The target, a RICIN domain-containing protein from Nonomuraea: MLTATAPSASAAPAIPDSFTIRPKAATSLCVKAPAHPASGSGEANGSVVLLEFCGSSWMPTTKTWTANRVSGTTDLYRIRRQWTNLCLEIGGWANHDAATALTWTCHSGANQTWRLRWDGGGWWEFRNEASLRCLDVRVHRAWTSLNQWGCHGGGEQQWVLIAA

The starting binder, an 80-residue miniprotein: MSERERIEEALRRALDGREPKNVVAERHEDVYEVFFELEGLAFAIPYYGDYFVLNGVRIDTLEDLRKYIDEFIYNIRRFR

Modelled complex:
Amino acid sequence: MLTATAPSASAAPAIPDSFTIRPKAATSLCVKAPAHPASGSGEANGSVVLLEFCGSSWMPTTKTWTANRVSGTTDLYRIRRQWTNLCLEIGGWANHDAATALTWTCHSGANQTWRLRWDGGGWWEFRNEASLRCLDVRVHRAWTSLNQWGCHGGGEQQWVLIAA
Amino acid sequence: MSERERIEEALRRALDGREPKNVVAERHEDVYEVFFELEGLAFAIPYYGDYFVLNGVRIDTLEDLRKYIDEFIYNIRRFR
């Protein structure tokens, strides 16, 4: 009798204190919330979140994030752009596919709350708690904006977190 | 007038009447990242020499750019 052991689902790795968010299939690209070069602040609401090369030295703080766990939960987080009070959200509380991901002043609303789930294939799913759709990028190309899309586990929705 | 300045001026013209602030274009190899602030929102969109891209959509005219920006702002604000 052949005893084939399915690989054990690996435990989720610890989320780094600060990190870049990258498509699993294209780890040279980083999720970026642009900030105006003159202010350096990125404090304005509405920065459309997109991919840019991780190796770009121009304003690297636009590509660095922290995950703040929601008290009383094991897997709900607010994803904050490091050194700002701006959080990743789906704009306008939209509940449809292709709705824009952007940064906005952090609050406790469900549209800024993400369930982070580690998949046994080595990636994180980011599911928005307001829409129950997943953080998505349609094409792994620099300057492609991020959105939400019905969760399907495909490469458009597979993210890795790299300590920054 | 430099290409950067031409892009910045064209964007201001397309958004005339909406009074964008802090309009600047920064070159990244053969792409410009065009920044502006409008109605308390920050935008950064790529310009590829003859078109912009906003929210994954190629935009070939300044009138279309204005339209998409207006629709984006409207949608973001209606549920706040």
């Amino acid at each position: 009798m052949l005893t084939a052991t399915a690989p054990s689902a690996s435990a989720a790795p610890a989320i780094p204190d600060s990190f870049t968010i990258r498509p699993k299939a294209a780890t040279s690209l980083c999720v970026k919330a642009p900030a105006h070069p003159a202010s350096g602040s990125g404090e304005a609401n509405g920065s459309v979140v997109l991919l840019e090369f991780c190796g770009s030295s121009w304003m690297p703080t636009t590509k660095t994030w922290t995950a703040n766990r929601v008290s009383g939960t094991t897997d709900l987080y607010r994803i904050r752009r490091q050194w700002t009070n701006l959080c990743l959200e789906i704009g306008g509380w939209a509940n449809h596919d292709a709705a824009t991901a952007l940064t906005w002043t952090c609050h406790s609303g469900a549209n800024q709350t993400w369930r982070l789930r580690w998949d046994g294939g080595g990636w994180w799913e980011f599911r928005n708690e307001a829409s129950l759709r997943c953080l998505d990028v349609r094409v792994h190309r620099a300057w492609t904006s991020l959105n939400q899309w019905g969760c399907h586990g495909g490469g458009e929705q597979q993210w890795v977190l790299i300590a920054a | 007038m430099s290409e950067r300045e031409r892009i910045e001026e064209a964007l201001r013209r397309a958004l005339d009447g909406r009074e964008p602030k802090n309009v600047v274009a920064e070159r990244h190899e053969d792409v410009y990242e065009v920044f502006f602030e409008l109605e308390g929102l920050a935008f950064a969109i790529p310009y590829y020499g003859d078109y912009f891209v906003l929210n994954g959509v190629r935009i070939d005219t300044l009138e279309d750019l204005r339209k998409y920006i207006d629709e984006f702002i409207y949608n973001i604000r209606r549920f706040r």

The site combined target loops carrying Pro34 to Pro37, Asn45, Trp58 and Trp143 with strands carrying Lys32, Val48, Leu102 and Trp104. The binder met it with a β-sheet and its second helix. Nothing here was measured: the structures were predicted, and each effect came from comparing their interface scores. Every change was made in the binder, on the best design so far, called the parent.

Round 1 changed valine 31 to leucine, phenylalanine 35 to lysine and asparagine 55 to lysine. Computed binding fell steeply, and the complex could not be placed reliably. The binder's Phe35 had rested against target Ala35, His36, Pro37 and Trp58, a largely nonpolar patch that probably suited a charge poorly. Its Asn55 had hydrogen-bonded to target Thr100, while Val31 only grazed target Trp143.

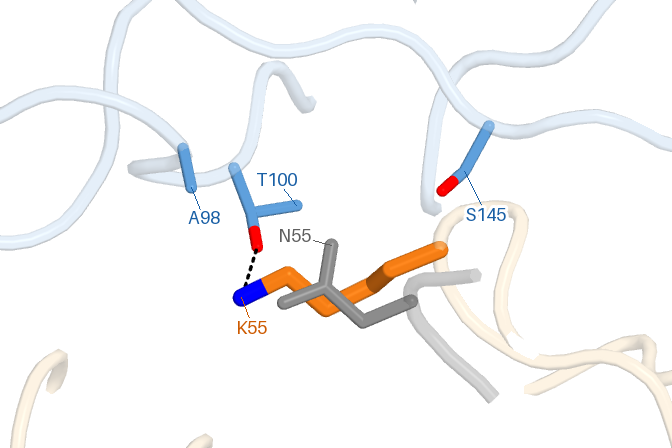
Asparagine 55 to lysine near target Ala98, Thr100 and Ser145, with the old side chain gray, the new one orange and target residues blue. In every panel, a dashed line is a polar contact in that particular model; the description keeps to bonds found in a majority of the models.

Round 2 took aspartate 16 to glutamate, alanine 42 to serine and proline 46 to glycine. The variant was predicted to bind more weakly, with an uncertain pose. Serine could in principle have kept Ala42's backbone hydrogen bond to target Asn45, and Asp16 had no lasting contact. Glycine may have cost more, removing the ring that met target Trp143 and loosening the binder's third strand.

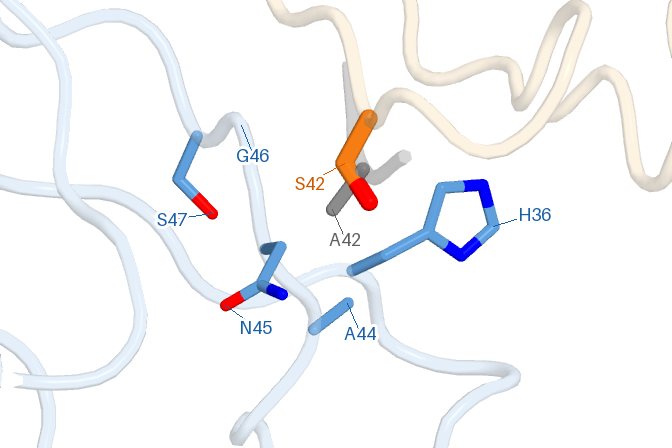
Alanine 42 to serine beside target His36 and Ala44 to Ser47.

In round 3, phenylalanine 35 became isoleucine, leucine 41 alanine and phenylalanine 79 valine. This was inferior by the score and gave no dependable complex. All three side chains shrank, and alanine could hardly have replaced Leu41 against target Trp104, but the effects were not separable.

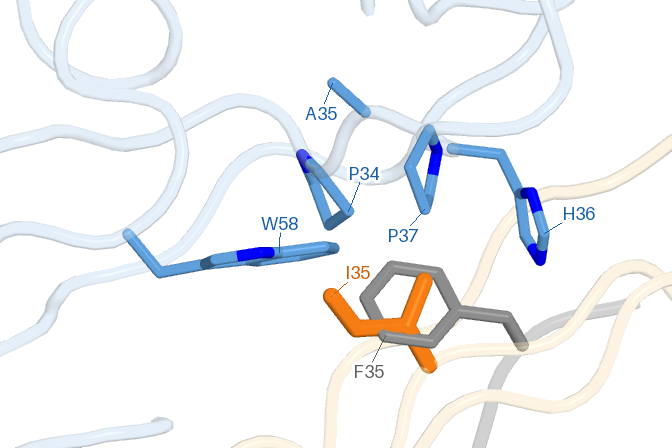
Phenylalanine 35 to isoleucine near target Pro34 to Pro37 and Trp58.

Round 4 combined glutamate 26 to phenylalanine, alanine 42 to leucine and arginine 80 to histidine. It was predicted to bind far more tightly and became the parent. On the binder's first strand, Phe26 kept the contact with target Trp58 and added Pro37, rings that suit an aromatic neighbor. On the third, Leu42 reached target Ala35, His36 and Ser47, and its backbone paired with target Gly46 and Val48 instead of Asn45. The binder's Glu29 also gained hydrogen bonds to target Ser57, while His80 only brushed the surface. Added nonpolar burial probably helped, though no single change could be credited.

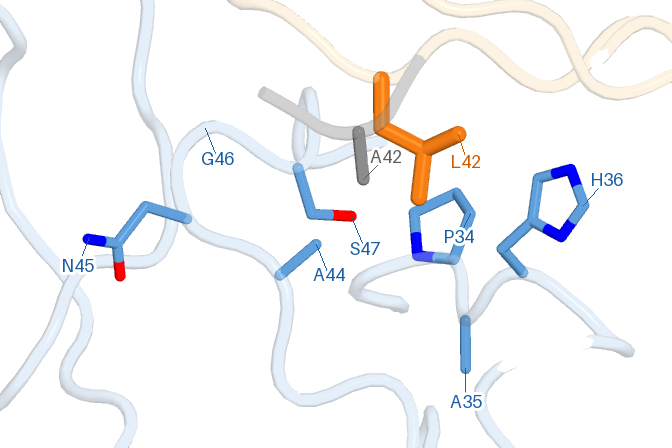
Alanine 42 to leucine among target Pro34 to His36 and Ala44 to Ser47.

Round 5 brought phenylalanine 43 to aspartate, tyrosine 48 to leucine and phenylalanine 79 to histidine. The set was predicted to be very damaging, leaving the pose unresolved. Aspartate put a charge where the binder's Phe43 had covered target Val48, a plausible penalty. Leucine could not repeat Tyr48's hydrogen bond to target Trp143, and histidine was more polar than the ring that had met target Ala94, His96 and Ala99.

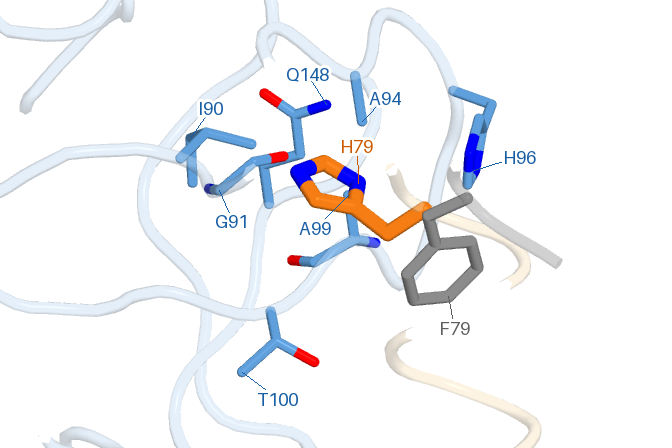
Phenylalanine 79 to histidine, laid onto the parent's pose, near target Ala94, His96 and Ala99.

Round 6 changed valine 24 to glutamine, histidine 28 to methionine and valine 53 to isoleucine. Computed binding went sharply down, and no trustworthy arrangement emerged. The binder's Val24 had leaned on target His36 and its His28 on target Trp58, so the first strand may have missed a compact nonpolar group or a flat ring. Val53 had been marginal.

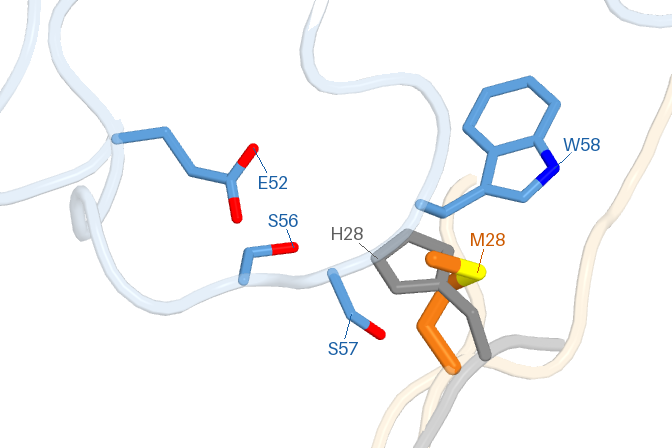
Histidine 28 to methionine, overlaid on the parent's pose, near target Glu52, Ser56, Ser57 and Trp58.

Round 7 tried leucine 42 to arginine, glycine 56 to proline and isoleucine 76 to valine. The result was far inferior by the score, with no settled pose. Arginine brought a long, charged chain to Leu42's place against target Ala35 and His36. Proline, lacking an amide hydrogen, may have upset Gly56's backbone bonds to target Arg141 and Trp143, and valine shortened the side chain touching target Thr100.

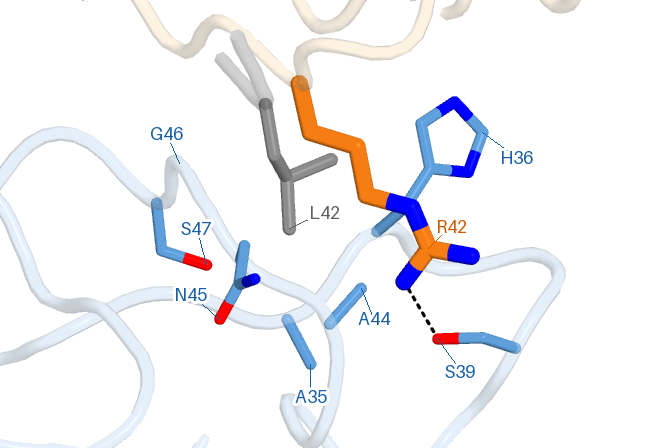
Leucine 42 to arginine beside target Ala35, His36 and Ala44 to Ser47.

In round 8, phenylalanine 35 went to isoleucine, proline 46 to alanine and tyrosine 48 to phenylalanine. Computed binding went up, and all three were carried forward. Binder Ile35 kept target Ala35 and His36 but not Pro37 or Trp58. Binder Ala46 still met target Trp143, whereas Phe48 lost the tyrosine's hydrogen bond. The pose shifted, bringing binder Val24 onto target Pro37 and binder Glu37 to target His36 and Ala44, while Glu29 released target Ser57. The local losses did not explain the gain, which may have come from this reseating. Ile35, also present in round 3, was evidently acceptable in this setting.

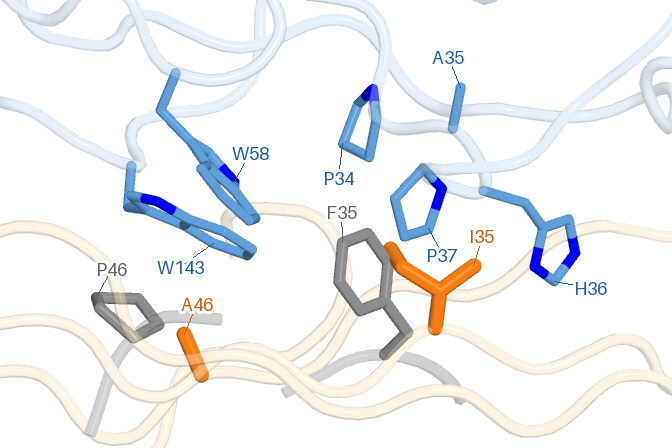
Phenylalanine 35 to isoleucine and proline 46 to alanine, with target Pro34 to Pro37, Trp58 and Trp143.

Round 9 changed phenylalanine 26 to glutamate, phenylalanine 79 to tyrosine and histidine 80 to arginine. The design was predicted to bind much more weakly, its position left in doubt. It gave up Phe26's ring against target Pro37 and Trp58, and added a hydroxyl near target Gly92. In the parent, His80 now hydrogen-bonded to target Glu89 and lay against target Trp104, a fit arginine may not have matched.

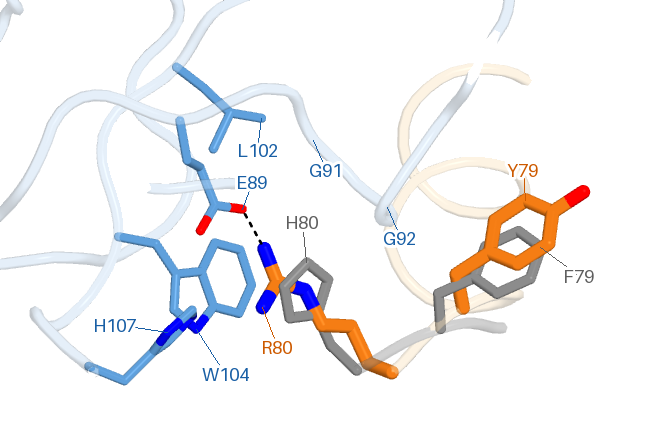
Histidine 80 to arginine and phenylalanine 79 to tyrosine near target Glu89, Gly92 and Trp104.

Round 10 introduced valine 24 to phenylalanine, isoleucine 35 to histidine and leucine 42 to histidine. These were predicted to be tolerated, with no real gain, so the parent stayed. Binder Phe24 spanned target His36 and Pro37, and His35 met target Pro34 and His36. Binder His42 kept the backbone pairing with target Asn45 and added a hydrogen bond to the backbone of target Pro34. Binder Glu37 lost its bond to target His36, so gains and losses may have cancelled.

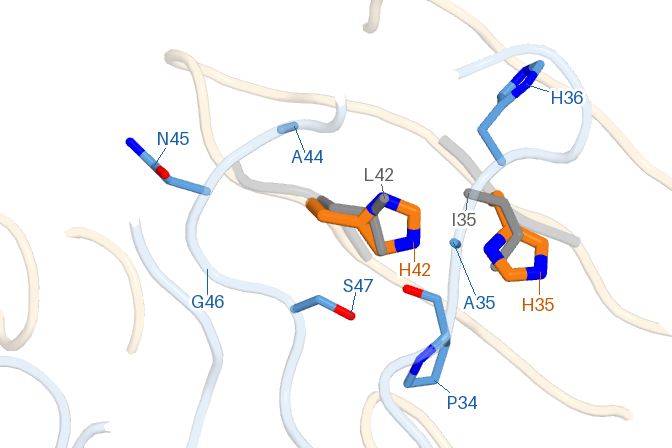
Leucine 42 to histidine and isoleucine 35 to histidine, with target Pro34 to His36 and Asn45.

Round 11 took lysine 21 to glutamate, glutamate 37 to glutamine and leucine 42 to isoleucine. It was superior by the score and became the parent. Binder Ile42 exchanged target Pro34 for Ala35 while keeping target Ala44, Ser47 and the Asn45 backbone bond; its β-branching may have steadied the strand. Binder Gly56 gained a backbone bond to target Ser145. Gln37 lacked the glutamate's bond to target His36, and position 21 made no consistent contact either way.

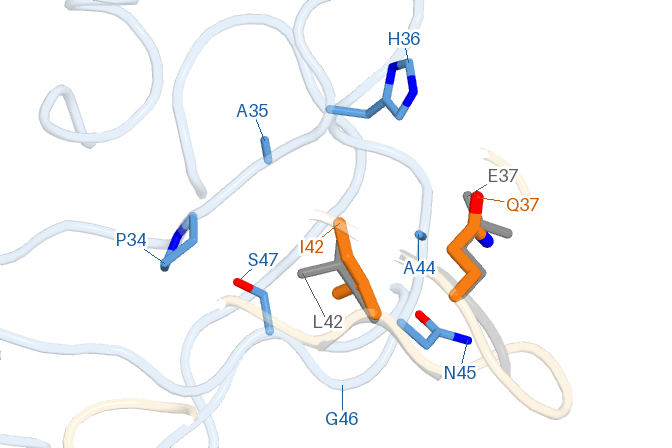
Leucine 42 to isoleucine and glutamate 37 to glutamine, with target Pro34 to His36 and Ala44 to Ser47.

In round 12, glutamate 29 became tyrosine, isoleucine 35 glutamine and phenylalanine 72 threonine. Computed binding dropped heavily, and the binder could not be located with confidence. Threonine was probably too small and polar to replace Phe72 over target Val48 and Leu102. Binder Glu29's hydrogen bond to target Ser56 and Ile35's contacts with target Ala35 and His36 were also at stake.

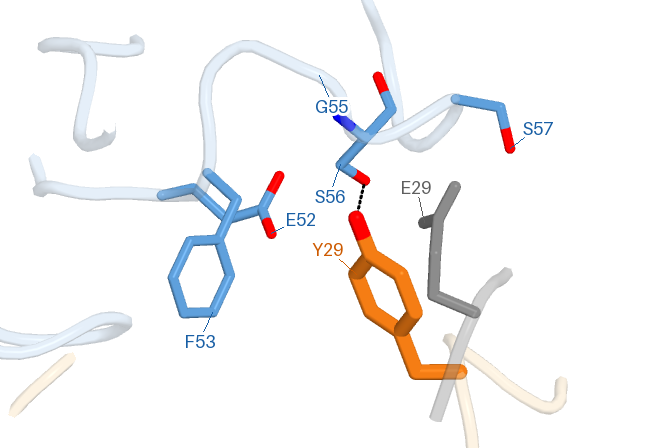
Glutamate 29 to tyrosine near target Glu52, Ser56 and Ser57.

Round 13 combined glutamate 33 to tyrosine, leucine 41 to isoleucine and alanine 44 to glutamine. This was predicted to be strongly damaging and yielded no reliable model. Tyrosine removed binder Glu33's salt bridge to target Lys32, though also its proximity to the like-charged target Glu52. Glutamine may have crowded Ala44's space by target Pro34 and Trp143, and isoleucine reshaped the contact with target Asn45 and Trp104.

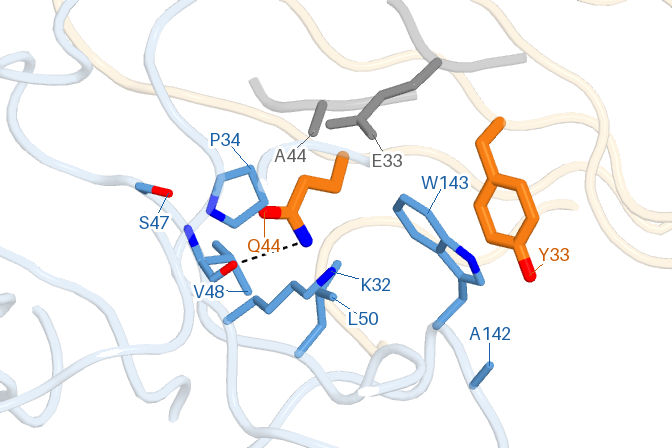
Alanine 44 to glutamine and glutamate 33 to tyrosine, with target Lys32, Pro34 and Trp143.

Round 14 changed valine 24, phenylalanine 48 and phenylalanine 79 each to leucine. Computed binding was essentially level, and the parent was retained. The leucines kept their predecessors' target partners: His36 and Pro37, Trp143, and Gly92, respectively. These positions seemed to accept nonpolar side chains of differing shape, which also made Leu48 a less likely cause of the loss in round 5.

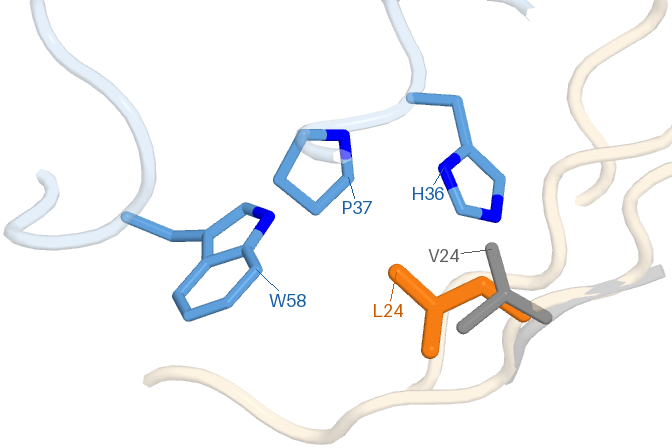
Valine 24 to leucine near target His36, Pro37 and Trp58.

Round 15 made glutamate 33 phenylalanine, glutamine 37 methionine and histidine 80 serine. The variant was much inferior by the score, with an indeterminate pose. The salt bridge to target Lys32 was again removed, and serine was probably too short to reach target Glu89 and Trp104 as His80 had. Binder Gln37 had only skimmed target Ala44.

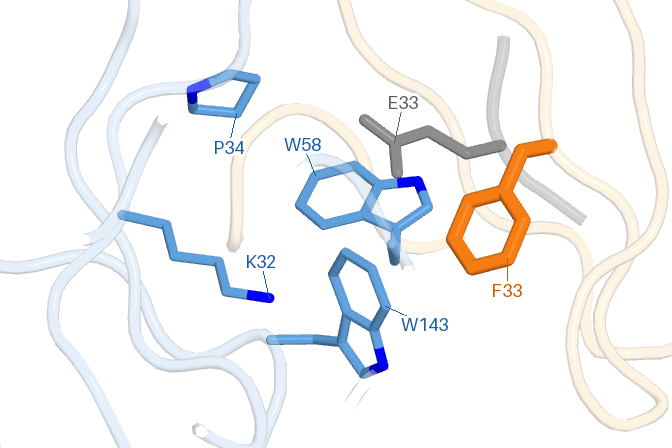
Glutamate 33 to phenylalanine among target Lys32, Pro34, Trp58 and Trp143.

Round 16 changed phenylalanine 26 to glutamate, glutamine 37 to glutamate and isoleucine 76 to valine. It was predicted to bind far more weakly, without a credible pose. Glu37 had served in an earlier parent, so suspicion fell on losing Phe26's ring against target Trp58 or trimming Ile76 against target Gly91 and Trp104. Each of those changes had accompanied an earlier loss, but neither was tested alone.

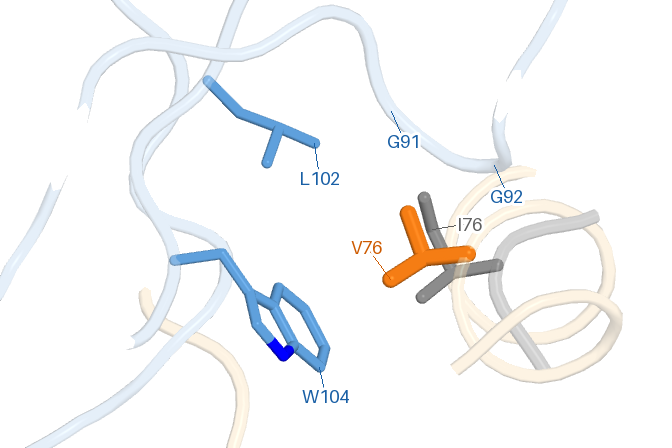
Isoleucine 76 to valine near target Gly91, Gly92, Leu102 and Trp104.

The best design came from round 11. It was far superior to the start by the score, with a confidently predicted interface, and carried Glu21, Phe26, Ile35, Gln37, Ile42, Ala46, Phe48 and His80: MSERERIEEALRRALDGREPENVVAFRHEDVYEVIFQLEGLIFAIAYFGDYFVLNGVRIDTLEDLRKYIDEFIYNIRRFH

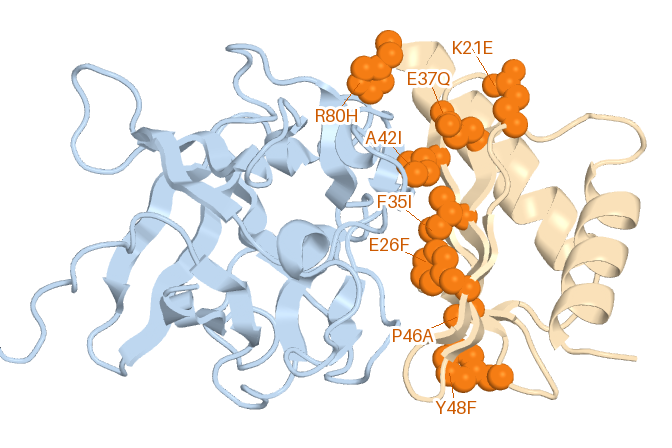
The final complex, with the target pale blue, the binder pale orange and side chains differing from the start as orange spheres.

Because changes always came in groups, the preferences at single positions remained inferences. The predictions favored covering the target's exposed rings: binder Phe26 and His28 on Trp58, alanines 44 and 46 on Trp143, and Leu41 and Ile76 on Trp104, with binder Phe72 over target Val48 and Leu102. Against the target's Pro34 to Pro37 loop, they favored isoleucine at binder positions 35 and 42, although histidines were tolerated. Binder positions 24, 48 and 79 accepted varied nonpolar residues.

The favored polar anchors were binder Glu33 to target Lys32, binder His80 to target Glu89, and backbone bonds from binder residues 42 and 56 to target Asn45 and Ser145. The predictions disfavored combinations that put charges at binder positions 26, 35, 42 or 43, replaced Glu33 with an aromatic, enlarged Ala44, placed glycine at 46 or proline at 56, or shrank residues 41, 72 or 76.